# Fitting a minibinder to a dioxygenase surface

The target is a phytanoyl-CoA dioxygenase family protein from Flavobacteriales. Its binding site is made mostly of loops, with a helical stretch and a few strand residues.

Target sequence: MDKSQIESYNRKGFLVVEKMFTLEEVIKCKNEISYFYDNKNLPNVICEDKKIRSIFAPHMHSKIYSDLYKDPRLLNISLKLVKENLYLYQYKLNLKEPFLGKWWEWHQDYPYWYLDDGVSNPDMISAMIYLDDTKSFQGPLMVIPGSHTAGIAKFKVKDIVDENNLLNSLGSNLKFTVDNGIVKEYADQNGIEVLEFKAGSVIFFHPNLFHASIGNLSPYDRDTIIITYNSIKNLPISEKKRPDYICSTDYSILTESNELYSL

Starting minibinder, 77 residues: NKEEAKRLLPSNVRQFEYFRKGGTDNIDPEIQKKHIKEMQKRFIKLAKIFLDDDDIADELDDEEFEKLYKKVVKKLQ

This is the structural model for those sequences.
Amino acid sequence: MDKSQIESYNRKGFLVVEKMFTLEEVIKCKNEISYFYDNKNLPNVICEDKKIRSIFAPHMHSKIYSDLYKDPRLLNISLKLVKENLYLYQYKLNLKEPFLGKWWEWHQDYPYWYLDDGVSNPDMISAMIYLDDTKSFQGPLMVIPGSHTAGIAKFKVKDIVDENNLLNSLGSNLKFTVDNGIVKEYADQNGIEVLEFKAGSVIFFHPNLFHASIGNLSPYDRDTIIITYNSIKNLPISEKKRPDYICSTDYSILTESNELYSL
Amino acid sequence: NKEEAKRLLPSNVRQFEYFRKGGTDNIDPEIQKKHIKEMQKRFIKLAKIFLDDDDIADELDDEEFEKLYKKVVKKLQ
């Protein structure tokens, strides 16, 4: 990883590495999803309108996913960009099913981690892996470059009928969304980038980056893996902590590896 | 226990530092006020364990809290 990539990440709030994983490695990851389609009733499988939207802590049920978050291709970049020792904070699959997969409104991740989990500051990073070739009509990630420099932006808080319902923070009608005027301000200045990339590509992004995605009306899959690493100096402290599969309590320090990897 | 409190308190201090430098200024004031109060309660609980001082009250006014905060930060060094 070179100095210009670090500078680009700090300026834009994200970094794309195209085809980091081979097609063979992607197929292995895709095949592991079938377990969750057969086990939709697990508490870590989040459904909306009877379709899987997100699966949390999939590494608890899969050696491939367990090896993946330790993979030096992901970890060594994450360590260099955050510049602190890291642990695995959150691990999820987001599935945007053909024809029916719903949107994600414009949001930042860190307000949820700060308010719900008590994460101290945004010394964190997310790595999103595309498991499918993702074109504009499949609901790719959309970002506003440089929007992470807003810090925690002004956000709208929606009235919540059931405060313990995970769909409040995971559904198509999100609990905390960036104020529409603020989204427009940053979009007018910096543009909106629609991140269309081939399967195996990875998007590293800052916890305060504004991001969203439209629904998937196409007949094609749009599956993603999202791995979030947090600084070991940044342990969550909250009375009202979300479940361990969303906010990990395994603070094992992840270390840089020089070994060549293949899933 | 005392080792766990020592391990967590630096993160709690870091959380207050983020707030104090303005990192949360855009959060709705009522939401942030509630969140700061929760942060203080956790800090006091951990500080009682870390300092081995059960005489510390569970709720402190601003002046009392700042005194405790400074004492903990100094001892963590």

The binder meets this site with its first helix, its second helix and the loop between them. All structures and binding outcomes here are computed predictions, not laboratory measurements. Each step changes the binder and is judged against the reference, the best design so far.

## The binder's loop and its flanks

Problem 1. Asp28, in the binder's loop, has no steady contact with the target. Does Asp28Pro disrupt association?

Solution. No, association is predicted to improve, and this design becomes the reference. Pro28 rests against target Phe155. Proline probably offers that aromatic ring a nonpolar partner while stiffening the loop.

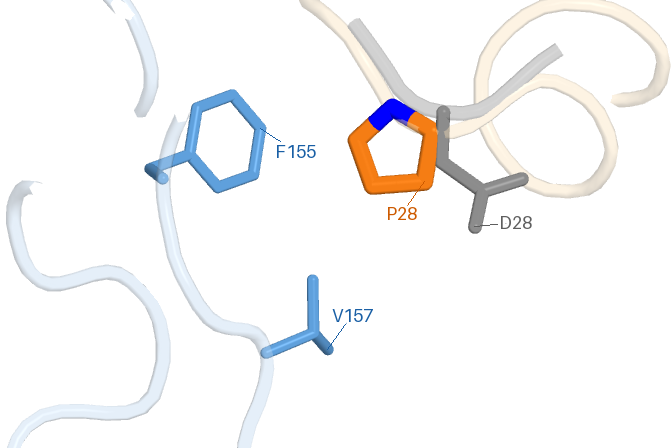
Asp28Pro with target Phe155 and Val157; the old side chain is gray, the new one orange and target residues blue. These views use one predicted model apiece and draw its polar contacts as dashes; only those that persist from model to model count as bonds in the text.

Problem 2. Loop residue Thr24 touches target Tyr114, and Gln32, in the second helix, hydrogen-bonds to it. What is the expected effect of Thr24Ser + Gln32Val?

Solution. Binding is expected to diminish sharply, so the reference stays. No reliable binding arrangement emerges. Losing threonine's methyl group or glutamine's amide could loosen the hold on target Tyr114, but the two effects cannot be separated.

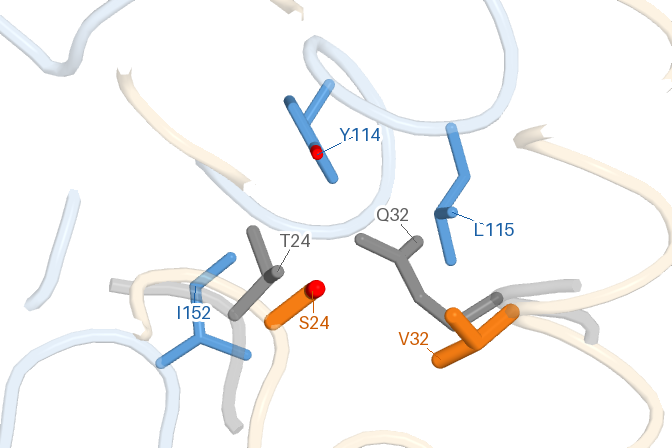
Thr24Ser + Gln32Val with target Tyr114, Leu115 and Ile152.

Problem 3. Tyr18, in the binder's first helix, lies against target Tyr110 and Pro122. Does Tyr18Val weaken binding?

Solution. Yes, predicted binding is much weaker, and Tyr18 stays. Valine only grazes target Ser120 and Asn121. It seems too short to reach the surface that the aromatic ring covers.

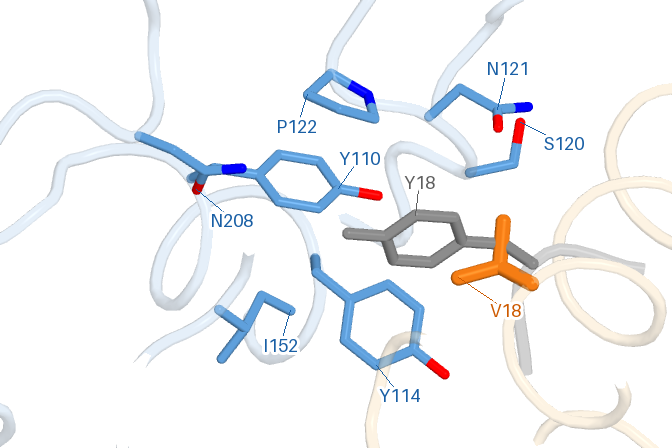
Tyr18Val with target residues including Tyr110, Ser120, Asn121 and Pro122.

Problem 4. Loop residue Asn26 hydrogen-bonds to the backbone of target Ile152 and touches target Ala153 and Lys154. Would you keep Asn26Leu or drop it?

Solution. Drop it; predicted binding suffers badly. The binder can no longer be placed with confidence. Leucine's side chain cannot form hydrogen bonds, and it may also suit the loop's bend less well than asparagine does.

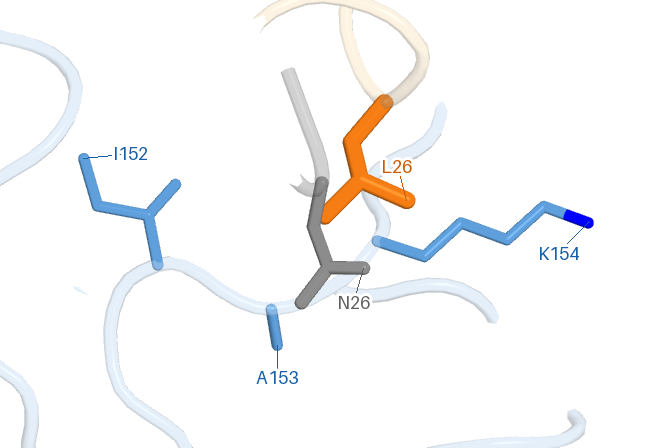
Asn26Leu with target Ile152, Ala153 and Lys154.

Problem 5. Tyr18Ser removes the binder ring that meets target Tyr110 and Pro122. Does it disrupt association?

Solution. Yes, modelled association is severely disrupted, and the change is discarded. The binder docks differently, with Ser18 touching target Gly151 and hydrogen-bonding to the backbone of target Ile152. Both a small nonpolar and a small polar residue fare poorly, suggesting that the large ring helps position the binder.

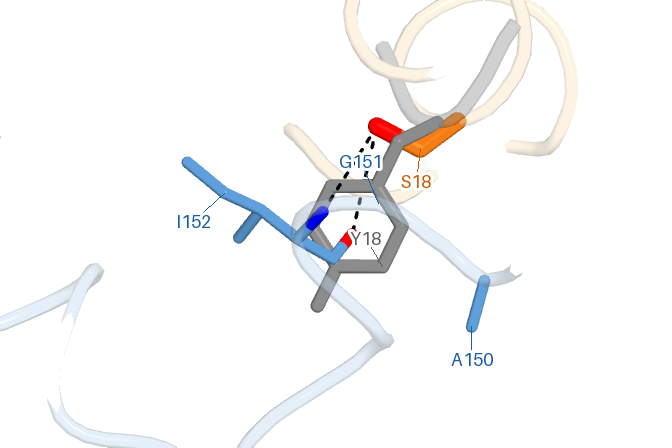
Tyr18Ser with target Ala150, Gly151 and Ile152, the old binder overlaid on the new pose.

## The first helix and the adjoining loop

Problem 6. First-helix Ser11 hydrogen-bonds to the target backbone at Lys233 and Leu235, and touches target Leu235 and Ile237. What effect should Ser11Leu have?

Solution. Little effect is expected, so Ser11 remains. Leucine gives up both bonds but keeps the packing, and its backbone bonds to target Ser120. Its larger nonpolar surface may offset the loss.

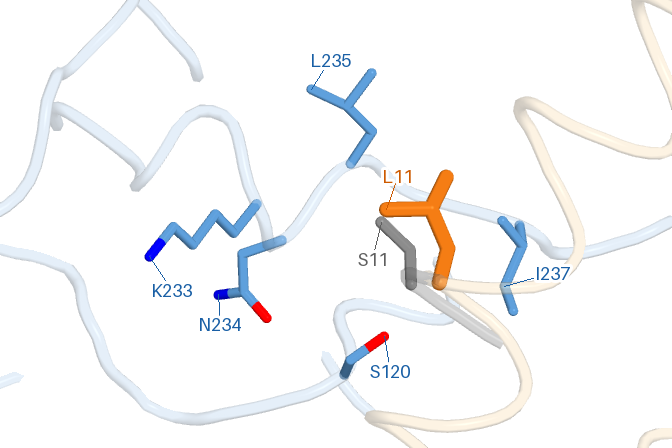
Ser11Leu with target Ser120, Lys233, Asn234, Leu235 and Ile237.

Problem 7. First-helix Arg7 touches target Leu235 and Tyr251, while loop residue Ile27 nestles among target Tyr114, Leu115, Ile152 and Phe155. Does Arg7Tyr + Ile27Leu weaken binding?

Solution. Yes, greatly in the prediction, and neither change is kept. No dependable complex emerges. The nonpolar cluster may need isoleucine's particular branching, though tyrosine at position 7 could equally be responsible.

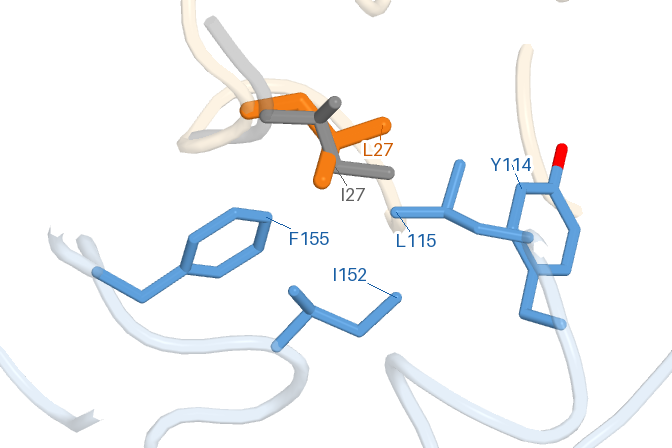
Ile27Leu with target Tyr114, Leu115, Ile152 and Phe155.

Problem 8. First-helix Arg14 forms a salt bridge with target Asp123, hydrogen-bonds to target Asn234 and lies against the target's like-charged Lys233. Is Arg14Tyr worth keeping?

Solution. No, drop it; computed binding falls steeply. The binder's placement becomes uncertain. Losing the salt bridge probably costs more than is gained by relieving repulsion from the lysine.

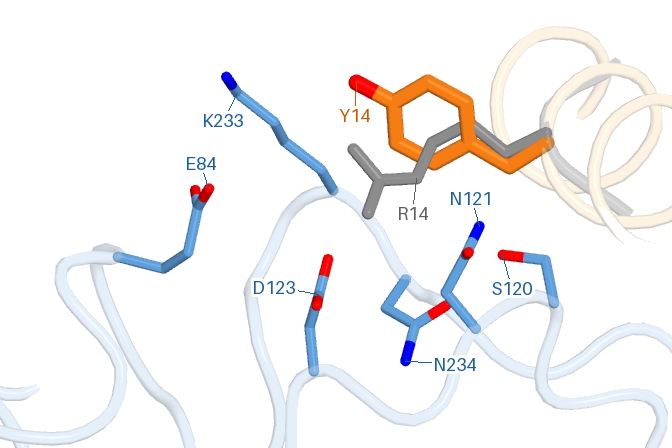
Arg14Tyr with target residues including Glu84, Asp123, Lys233 and Asn234.

Problem 9. First-helix Gln15 touches target Tyr114 and Ser120. Binder Asn26 bonds to the backbone of target Ile152 and touches target Ala153 and Lys154. Does Gln15His + Asn26Gly disrupt association?

Solution. No, predicted association is promoted, and both changes enter the reference. His15 keeps glutamine's partners and adds target Gly118 and Ile237. Binder Gly26 and Gly23 each form a backbone-to-backbone hydrogen bond with target Ile152. Glycine may let the loop settle closer, and histidine's ring may fill its space better, but neither can be credited alone.

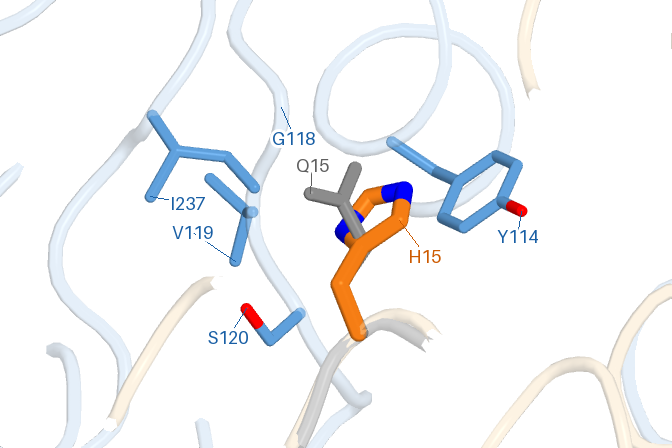
Gln15His with target Tyr114, Gly118, Val119, Ser120 and Ile237.

Problem 10. First-helix Asn12 sits against target Ile237. What is the expected effect of Asn12Ala?

Solution. It is expected to enhance binding, and it joins the reference. Ala12 still touches target Ile237, and binder His15 gains a hydrogen bond to the backbone of target Gly118. Alanine favors helices, and its methyl group plausibly suits a nonpolar neighbor better than an amide does.

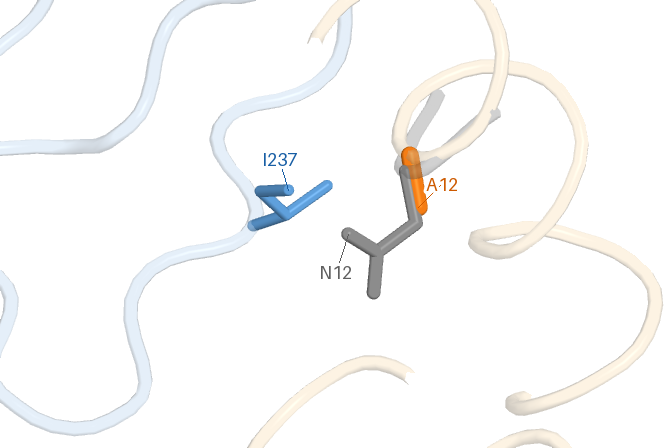
Asn12Ala with target Ile237.

## Both helices and the loop's backbone

Problem 11. Second-helix His35 touches target Tyr114 and Leu115 and hydrogen-bonds to that tyrosine's backbone. Does His35Met weaken binding?

Solution. Yes, by a large predicted margin, so His35 stays. Methionine retains only the packing against target Tyr114, and binder His15 loses its hold on target Gly118. Histidine's hydrogen bond probably anchors the second helix in a way that a flexible, nonpolar chain cannot.

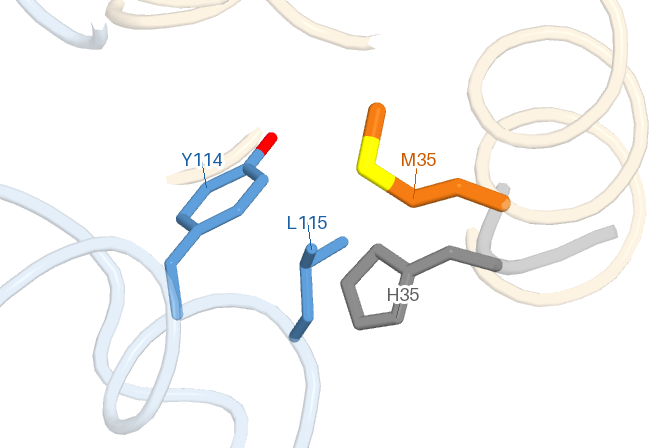
His35Met with target Tyr114 and Leu115.

Problem 12. Binder Ala12 touches target Ile237, and the backbone of binder Gly26 now pairs with those of target Ile152 and Phe155. Would you keep Ala12Glu + Gly26Pro?

Solution. Drop it; modelled binding suffers heavily. No trustworthy pose is found. Proline lacks a backbone amide hydrogen and restricts the loop's shape, while glutamate brings charge beside a nonpolar residue. Either or both could explain the loss.

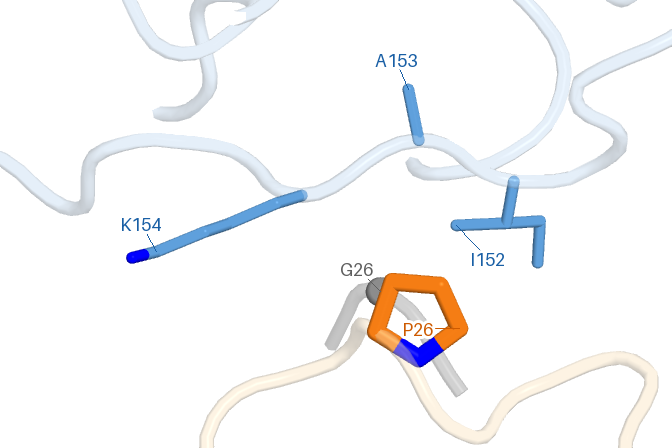
Gly26Pro with target Ile152, Ala153 and Lys154.

Problem 13. Loop residue Gly23 shares a backbone hydrogen bond with target Ile152. Does Gly23Phe disrupt association?

Solution. No, predicted association is essentially unaffected, and the reference stands. The backbone bond survives, and the ring finds no target partner. It presumably points away from the interface.

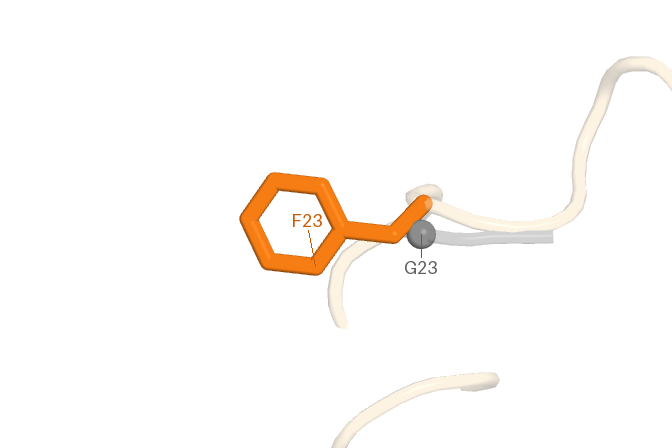
Gly23Phe, with no target residue near enough to be drawn.

Problem 14. Binder His15 touches target Tyr114, Gly118, Ser120 and Ile237, and hydrogen-bonds to that glycine's backbone. What effect should His15Phe have?

Solution. No clear effect is expected, and His15 is retained. Phenylalanine touches the same residues without the hydrogen bond. This suggests that a ring's packing can be enough here.

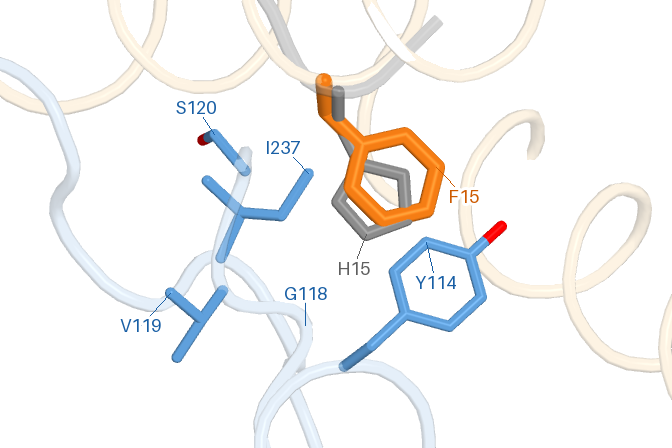
His15Phe with target Tyr114, Gly118, Val119, Ser120 and Ile237.

Problem 15. Binder Ser11 bonds to target Ser120 through its own backbone, and also bonds to the target backbone at Lys233 and Leu235. Does Ser11Asn weaken binding?

Solution. No, computed binding looks much the same, so serine stays. Asparagine keeps the bonds to target Ser120 and Leu235, while binder Arg14 picks up one to the backbone of target Lys233. With leucine also tolerated, this position appears permissive.

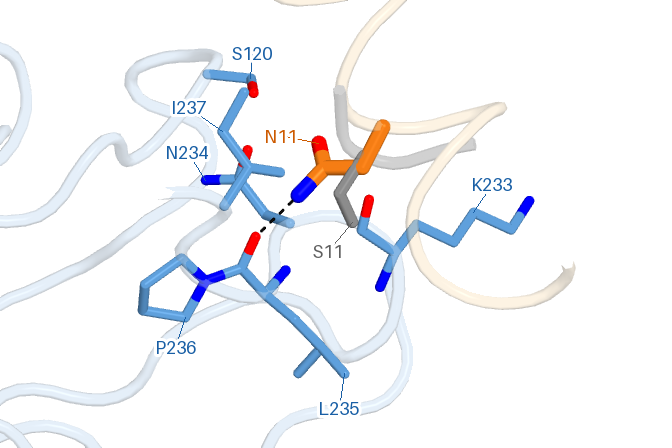
Ser11Asn with target Ser120 and Lys233 through Ile237.

Problem 16. Second-helix Ile36 just brushes target Tyr114. Would you keep Ile36Leu or drop it?

Solution. Either way; predicted binding hardly shifts, and the reference keeps Ile36. Leucine makes the same glancing contact, probably too slight for its shape to matter. Binder His15 loses its bond to target Gly118, again at no evident cost.

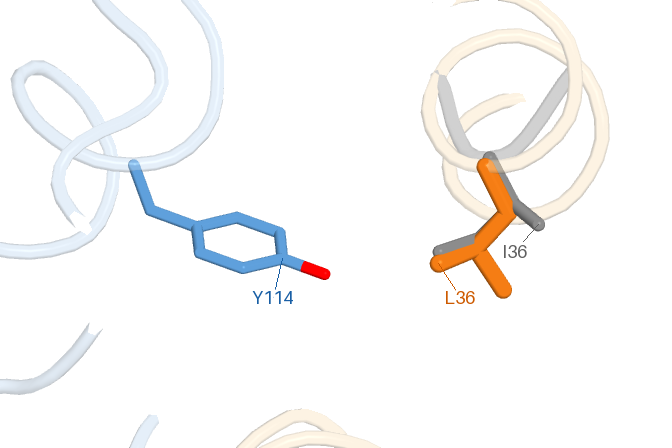
Ile36Leu with target Tyr114.

## The whole interface

The best design carries Asn12Ala + Gln15His + Asn26Gly + Asp28Pro. It is predicted to bind far better than the starting design, and its interface is modelled with confidence.

Final sequence: NKEEAKRLLPSAVRHFEYFRKGGTDGIPPEIQKKHIKEMQKRFIKLAKIFLDDDDIADELDDEEFEKLYKKVVKKLQ

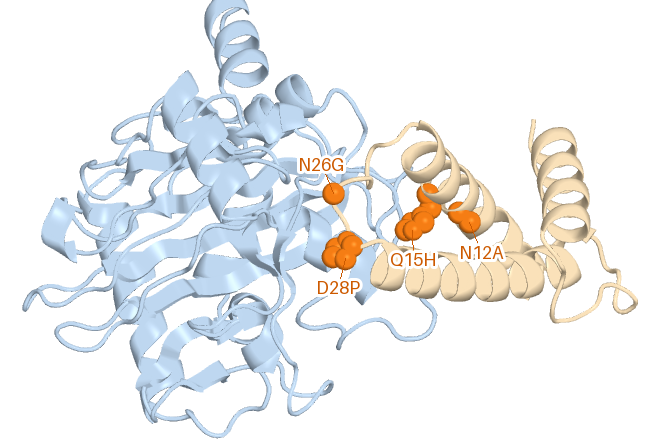
The final complex, with the target pale blue, the binder pale orange and side chains that differ from the start as orange spheres.

On the binder's helices, the predictions favor a large aromatic residue at 18 against target Tyr110 and Pro122, arginine at 14 beside target Glu84 and Asp123, and histidine at 35 bonding to the backbone of target Tyr114. Alanine suits position 12 next to target Ile237, and either histidine or phenylalanine serves at 15.

In the binder's loop, they favor proline at 28 against target Phe155 and a backbone free to pair with target Ile152, as seen with glycine at 26. Binder Arg7, Thr24, Ile27 and Gln32 are prudent to preserve, although each is tested only alongside another change. Positions 11, 23 and 36 accept the replacements tried, without gain.

The predictions argue against shrinking the side chain at 18, removing the charge at 14, giving up the hydrogen bond at 35 or placing leucine at 26. Proline at 26 and glutamate at 12 are best avoided too, though the evidence against them is shared.